# Interface edits to a minibinder against a PTS sugar transporter subunit IIA

Target, PTS sugar transporter subunit IIA from Breznakia pachnodae: MALIEKELICLNKEYKDKYQVIKELSLLAKDCDKVSDVEDYENTVLQREEEFSTAIGCLSAVPHGECDSVKEPFIIFSRATQSFKWDEIDVQMIFMIGLPLKNSAEIHMRILNNIAVNLTDEDFRNALLTSTNEKEIFDILQMIDK

Starting binder, 82 residues: NEKSERKKRLIREILKVYVAIEKLPKDPHAAVPIQPPEFEEDDDPEDIELVEEFYEVSKEGIENIKKAFKLFRKAFQRLFNQ

A model of the two together, with the target as the first chain:
């Protein structure tokens, strides 16, 4: 089961803040049939974000939520055209994670570790930040699913 | 290389604690089952100190969760920027 599908890749976005990101990507998750209740998923992600920012550095944020509305785990990748402030941290890449309630900790750990480890690779970061080729972006993102 | 693999290993250790604190029981009297981080002999003492502080605060449970998250961010950014 692929975590990242082509329809879950969203490039060339202009974002003002994390609330716009979370709202727009929650709608994308619903439109792609990844969540059954968009308000439940969006609110769950917002509640987690308010505990403590999910901006992790490397121009990246990982907003996430686990709820009954998530059918299967998924990742939405989005890239802004330029960095913007997410709780005083510059962000340009977003990996928004949806987690079903069952086995969510194990799934979340695997996803976070794979994102974090790959972000330490400068070639991985540079390709995700600069490529205009959606196929290339999709192929690179498959490294997270391994 | 060896330095890059050490960084990745320590990132994994702090992520184990991070995911555990996201799942902390709401009951402040419940046990806090967080596996302690593992270190190797040649790990940087400053990294060890920071990761251990993150772990110890996380073990205190839900009452210190925001402090734990702040320490996670500090540890992650330090490890990433090396």
């Amino acid at each position: 089961m692929a975590l990242i599908e082509k329809e879950l890749i969203c490039l060339n976005k202009e974002y003002k803040d994390k609330y716009q990101v979370i709202k727009e990507l929650s709608l994308l998750a619903k439109d792609c049939d990844k969540v059954s209740d968009v308000e439940d998923y969006e609110n769950t992600v917002l509640q987690r974000e308010e505990e403590f920012s999910t901006a992790i550095g490397c121009l990246s944020a990982v907003p996430h939520g686990e709820c009954d509305s998530v059918k299967e785990p998924f990742i939405i990748f989005s890239r802004a055209t330029q960095s913007f402030k997410w709780d005083e941290i510059d962000v340009q890449m977003i990996f928004m994670i949806g987690l079903p309630l069952k086995n969510s900790a194990e799934i979340h750990m695997r996803i976070l570790n794979n994102i974090a480890v790959n972000l330490t690779d400068e070639d991985f970061r540079n390709a995700l930040l600069t490529s205009t080729n959606e196929k290339e972006i999709f192929d690179i993102l498959q490294m997270i699913d391994k | 290389n060896e330095k890059s693999e050490r960084k990745k290993r320590l990132i994994r250790e702090i992520l184990k604690v991070y995911v555990a604190i996201e799942k902390l029981p709401k009951d402040p009297h419940a046990a806090v089952p967080i596996q302690p981080p593992e270190f190797e002999e040649d790990d940087d003492p400053e990294d060890i100190e920071l990761v251990e502080e993150f772990y110890e605060v996380s073990k205190e449970g839900i009452e210190n969760i925001k402090k734990a998250f702040k320490l996670f961010r500090k540890a992650f950014q330090r490890l990433f920027n090396q």

The site comprised a helical stretch of the target from S104 to T120, a neighboring region from R48 to C58, and the strand residues H64 and E66. The binder addressed the first mainly through helix 1 and the second mainly through helix 3. All structures and binding outcomes described here were predicted by computation, not measured. Each round was compared with the parent sequence, the best design up to that point.

## Round 1: K8M, F69L and K70I

Binder K8 in helix 1 lay against target V117. In helix 3, F69 touched target R48 and F52, and K70 touched F52. Replacing all three with aliphatic residues was computed to be strongly unfavorable. No reliable pose emerged, so the edits could not be assessed separately.

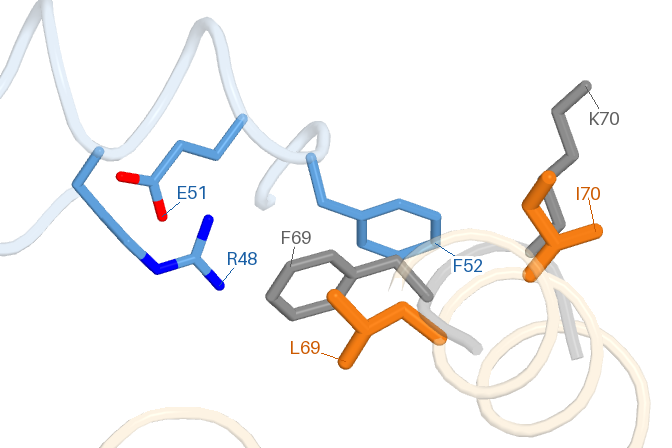
F69L and K70I near target R48, E51 and F52, with old side chains gray, new ones orange and target residues blue. Throughout, dashed lines are the polar contacts of just the one model drawn; a bond that most other predictions lack is treated as absent in the text.

## Round 2: F69R

This edit exchanged only the ring resting on target R48 and F52 for arginine. The result was computed to be highly unfavorable, with no dependable placement of the binder. Arginine probably sacrificed aromatic packing while bringing a positive charge close to target R48.

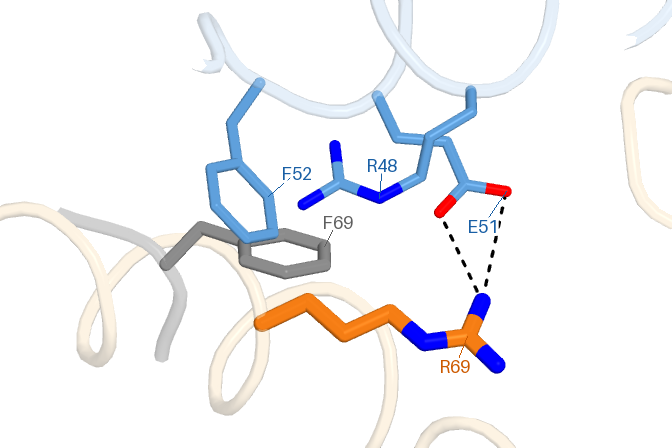
F69R beside target R48, E51 and F52.

## Round 3: K23R

Binder K23 in helix 1 formed a salt bridge with target E66, hydrogen-bonded to S104 and touched A105. Arginine here was computed to be unfavorable. It kept the salt bridge and the A105 contact but lost the S104 bond, while binder R12 reached target N113. Lysine's compact amino group may have fitted this polar corner better than the broad guanidinium group.

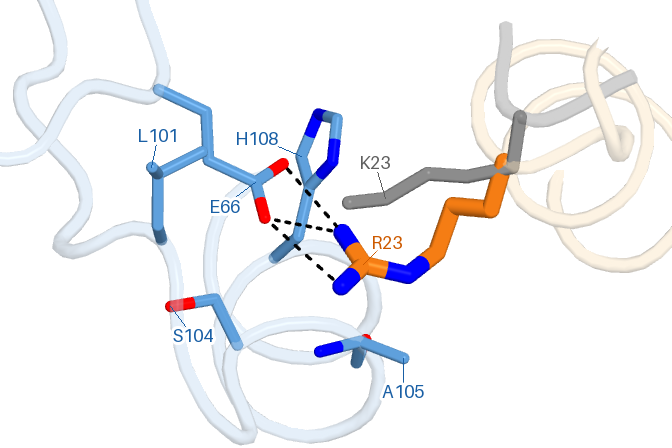
K23R with target E66, L101, S104, A105 and H108.

## Round 4: L15V

Binder L15, in helix 1, sat against target M109, L112 and N113. Shortening it to valine was computed to be favorable, and the edit entered the parent sequence.

Valine retained the same partners. Binder I11 now reached target A116 and binder R12 met N113 and V117, although K23 lost its bond to S104. The smaller side chain plausibly let helix 1 settle closer to the target helix.

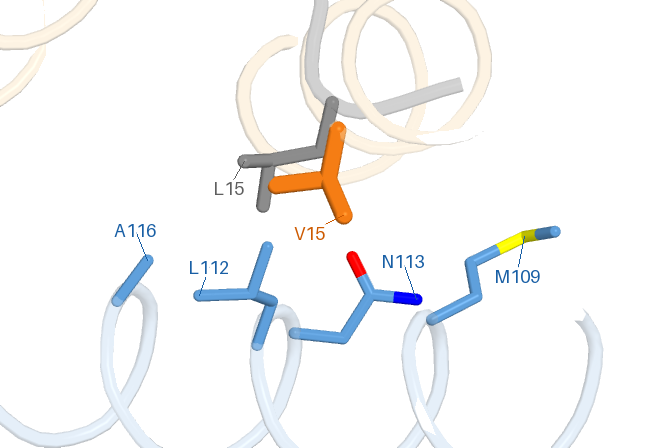
L15V against target M109, L112, N113 and A116.

## Round 5: K8V and F80W

Binder K8 contacted target V117, while F80 in helix 3 nestled among target C58, L119, T120 and R125. Together, the edits were computed to be unfavorable.

V8 still touched V117, but W80 no longer reached L119, and binder R12 left target N113. Gains elsewhere, including binder F72 against target I56 and the restored K23 bond to S104, did not compensate. Tryptophan may have been too large to seat as phenylalanine did, though neither edit was tested alone.

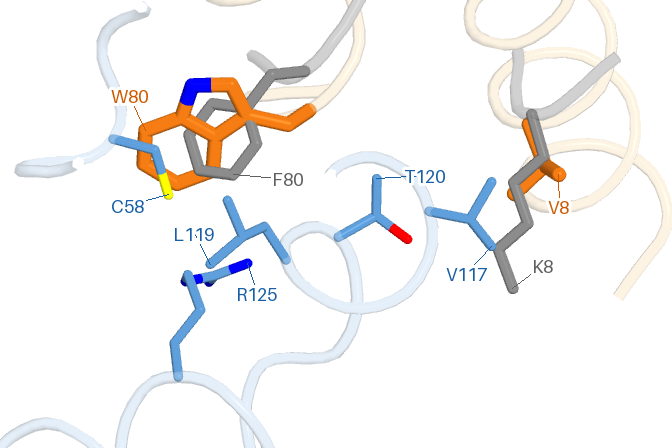
F80W and K8V with target C58, V117, L119, T120 and R125.

## Round 6: V15H, Y18H and E22H

Three helix 1 residues became histidine. V15 had touched target M109, L112 and N113, and Y18 had hydrogen-bonded to R48 while lying against H64 and L112. E22 had formed a salt bridge with R48 and hydrogen bonds with H64 and H108.

The combination was computed to be very unfavorable and yielded no trustworthy pose. Removing the acid from a cluster of target arginine and histidines was one likely cause, and crowding at position 15 was another.

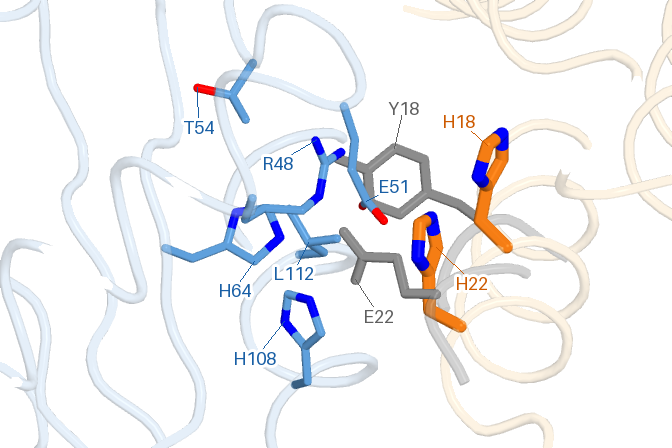
E22H and Y18H, superimposed on the parent pose, with target R48, E51, T54, H64, H108 and L112.

## Round 7: V19F and E22W

Binder V19 in helix 1 fitted against target A105, H108 and M109, one turn from E22 and its bonds to R48, H64 and H108. Aromatic residues at both positions were computed to be strongly unfavorable. The binding arrangement became uncertain, perhaps because the rings crowded the interface and neither could replace the negative charge.

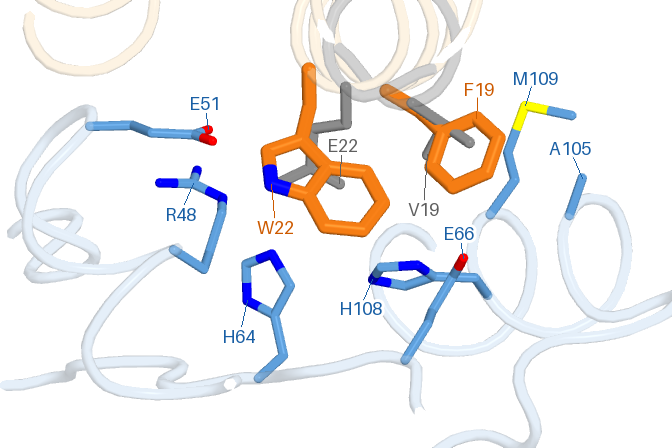
E22W and V19F among target R48, E51, H64, E66, A105, H108 and M109.

## Round 8: K8H, Y18T and F76Y

Binder K8 touched target V117, and Y18 engaged R48, H64 and L112. F76 in helix 3 occupied a largely nonpolar patch formed by target I56, C58, A116 and L119. This set was computed to be markedly unfavorable, leaving no credible pose. Threonine may have been too short to reach R48, or the added hydroxyl at position 76 may have been buried without a partner.

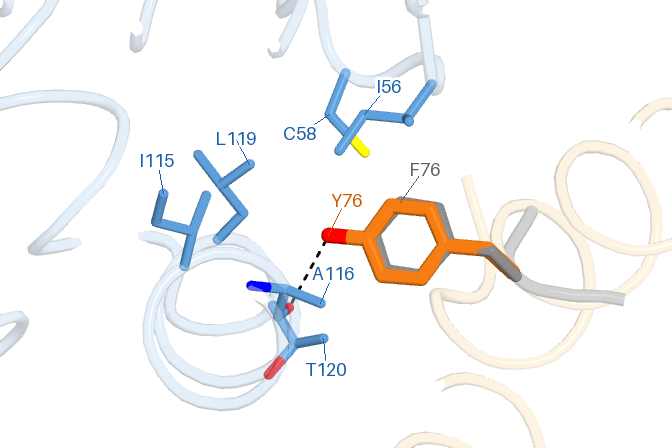
F76Y near target I56, C58, I115, A116, L119 and T120.

## Round 9: V19Y and E22L

These edits placed tyrosine where binder V19 met target A105, H108 and M109, and leucine where E22 bonded to R48, H64 and H108. The pair was computed to be highly unfavorable, and the binder could not be positioned reliably. As in round 7, added bulk at position 19 coincided with loss of the acid, so either could have been responsible.

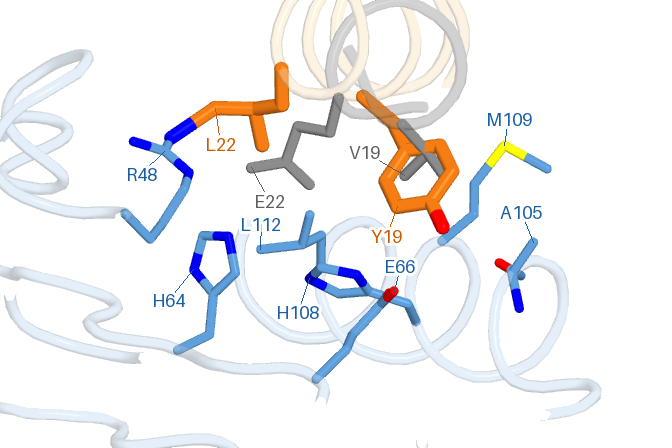
V19Y and E22L with target R48, H64, E66, A105, H108, M109 and L112.

## Round 10: I11M, K23Y and F76V

In the parent sequence, I11 touched target A116, K23 paired with E66 and touched A105, and F76 covered I56, C58, A116 and L119. The three edits were computed to be strongly unfavorable.

M11 added a contact with target V117, Y23 hydrogen-bonded to E66 and H108, and binder K26 took over the E66 salt bridge. However, V76 only grazed I56. Binder F69 also lost target R48, F80 lost R125, and E22 lost its bond to H108. Vacating the nonpolar patch may have loosened helix 3 enough to outweigh the new contacts.

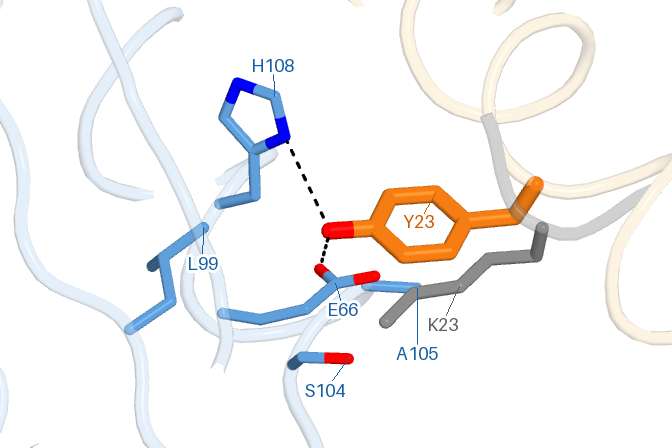
K23Y beside target E66, L99, S104, A105 and H108.

## Round 11: K66R, F69Y and K70R

On helix 3, binder K66 made only marginal contact with target E50, E51 and F52. F69 rested on R48 and F52, and K70 on F52. This combination was computed to be favorable, and all three edits were carried forward.

R66 formed a salt bridge with target E51, and R70 stayed on F52. Y69 preserved the ring contacts, reached E51 and hydrogen-bonded to R48. Elsewhere, binder K7 met target T120, while E22 packed against R48 and H108 but lost its H108 bond. Adding polar interactions while keeping the ring probably helped, although no single edit could be credited.

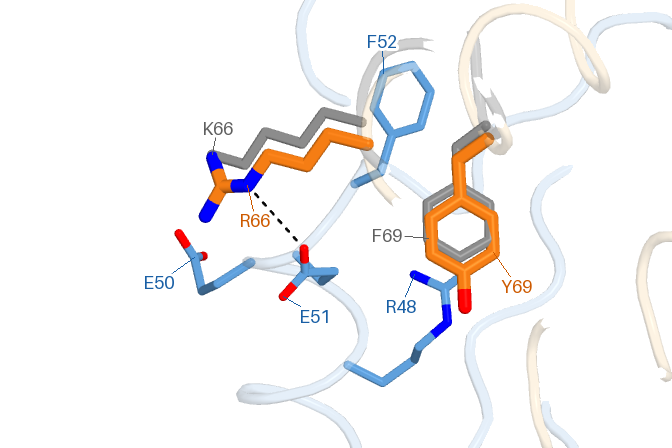
F69Y and K66R with target R48, E50, E51 and F52.

## Round 12: K16F, Y69D and R70M

Binder K16 in helix 1 scarcely reached target M109. Y69 engaged R48, E51 and F52, and R70 lay on F52. Changing the three together was computed to be very unfavorable, and no convincing pose remained. Aspartate might have attracted R48, but it removed the ring and put an acid near E51. Although confounded by the other edits, the result agreed with rounds 1 and 2 in suggesting an aromatic preference at position 69.

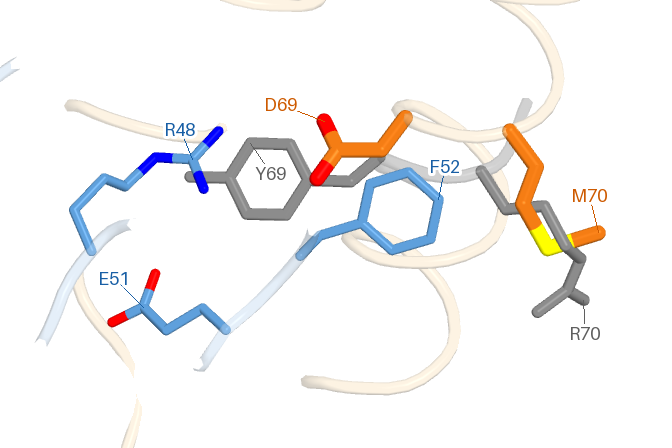
Y69D and R70M near target R48, E51 and F52.

## Round 13: K26R

Binder K26, in a loop, had no persistent target contact. Arginine was computed to be about neutral and was not retained. R26 formed a salt bridge with target E51, but binder R66 lost its own, Y69 lost its bond to R48, and K7 left T120. The gain and losses apparently cancelled.

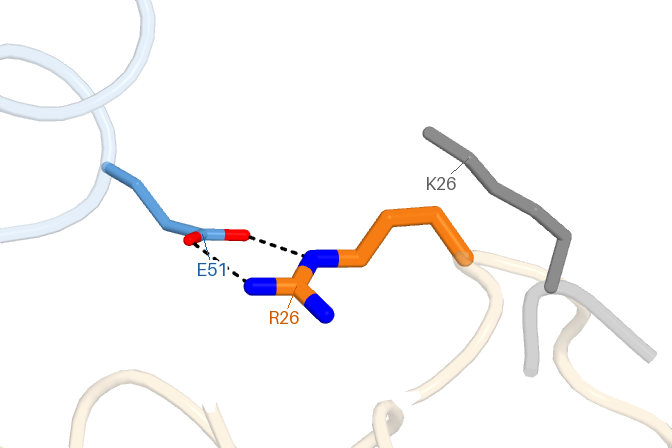
K26R and target E51.

## Round 14: V15M

Binder V15 now contacted target L112 and N113. Lengthening it to methionine was computed to be unfavorable. M15 additionally reached A116, and a few contacts appeared elsewhere, but binder R12 lost target N113, V19 lost A105, and R66 lost its E51 salt bridge. Like the original leucine, methionine may have held helix 1 in a poorer position than valine did.

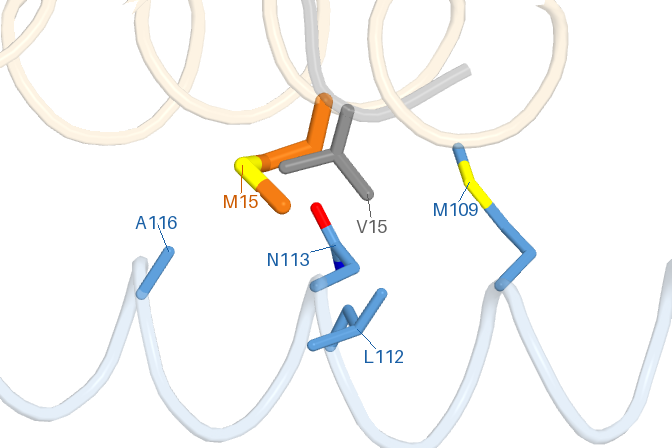
V15M against target M109, L112, N113 and A116.

## Round 15: V19W, R73E and F76R

Binder V19 touched target A105, H108 and M109. In helix 3, R73 lay across target F52, I56 and I89, and F76 met I56, C58 and A116. The edits were computed to be severely unfavorable, with no well-defined pose. Possible causes included crowding at position 19, a shorter, acidic side chain at 73, and a charge in the nonpolar patch at 76.

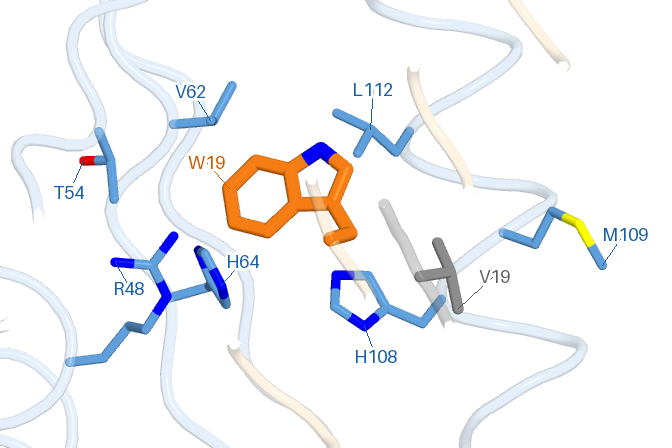
V19W, superimposed on the parent pose, with target R48, T54, V62, H64, H108, M109 and L112.

## Round 16: D42G and I65R

Binder D42 lay in a loop without lasting target contact, and I65 in helix 3 leaned on target E51. The two edits were computed to be favorable and were kept.

R65 formed a salt bridge with E51 as binder R66 gave up its own, and G42 remained uninvolved with the target. Arginine probably complemented the acid better than isoleucine. However, the bridge had merely moved, so the contacts did not fully explain the gain, and an indirect effect of D42G remained possible.

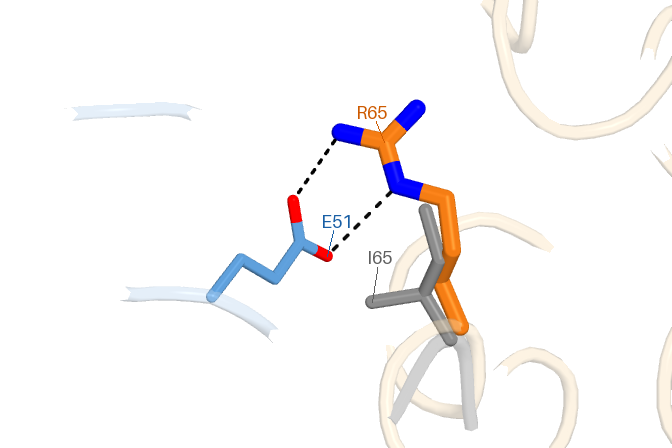
I65R beside target E51.

## The final design

The best design came from round 16 and carried L15V, D42G, I65R, K66R, F69Y and K70R. It was computed to be far more favorable than the start, with a confidently predicted interface.

Final binder: NEKSERKKRLIREIVKVYVAIEKLPKDPHAAVPIQPPEFEEGDDPEDIELVEEFYEVSKEGIENRRKAYRLFRKAFQRLFNQ

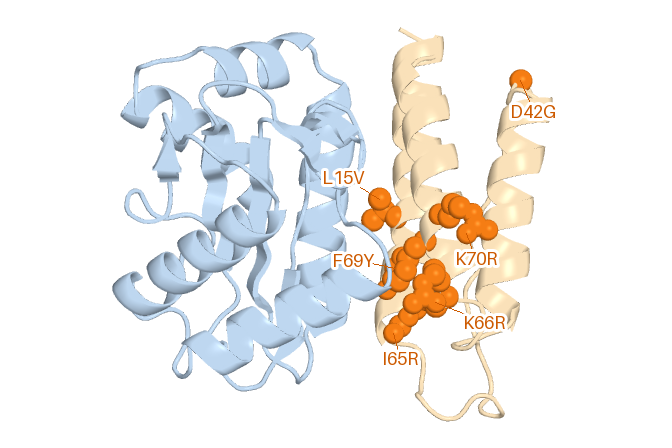
The whole final complex, with the target pale blue, the binder pale orange and side chains that differ from the start as orange spheres.

## What the predictions favored at this site

On binder helix 1, the predictions favored a small nonpolar residue at position 15, where valine outperformed leucine and methionine against target L112 and N113. The best designs also kept V19 against target H108 and M109, Y18 bonded to R48, the acid E22 between R48 and H64, and K23 paired with E66. Positions 18, 19 and 22 were edited only in combinations, so their individual requirements were less certain.

On helix 3, the predictions favored an aromatic ring at position 69 against target R48 and F52, with tyrosine able to add a hydrogen bond. Arginine at 65 or 66 supplied a partner for target E51, and the long R70 and R73 side chains covered F52. Phenylalanines at 76 and 80 filled the largely nonpolar surface running from target I56 and C58 to A116 and L119.

The predictions argued against extra bulk at binder positions 15 and 19, removal of the acid at 22, loss of the ring at 69, and small or polar replacements at 76. They also gave no advantage to arginine at 23, or to an arginine at 26 that took over the existing salt bridge to target E51.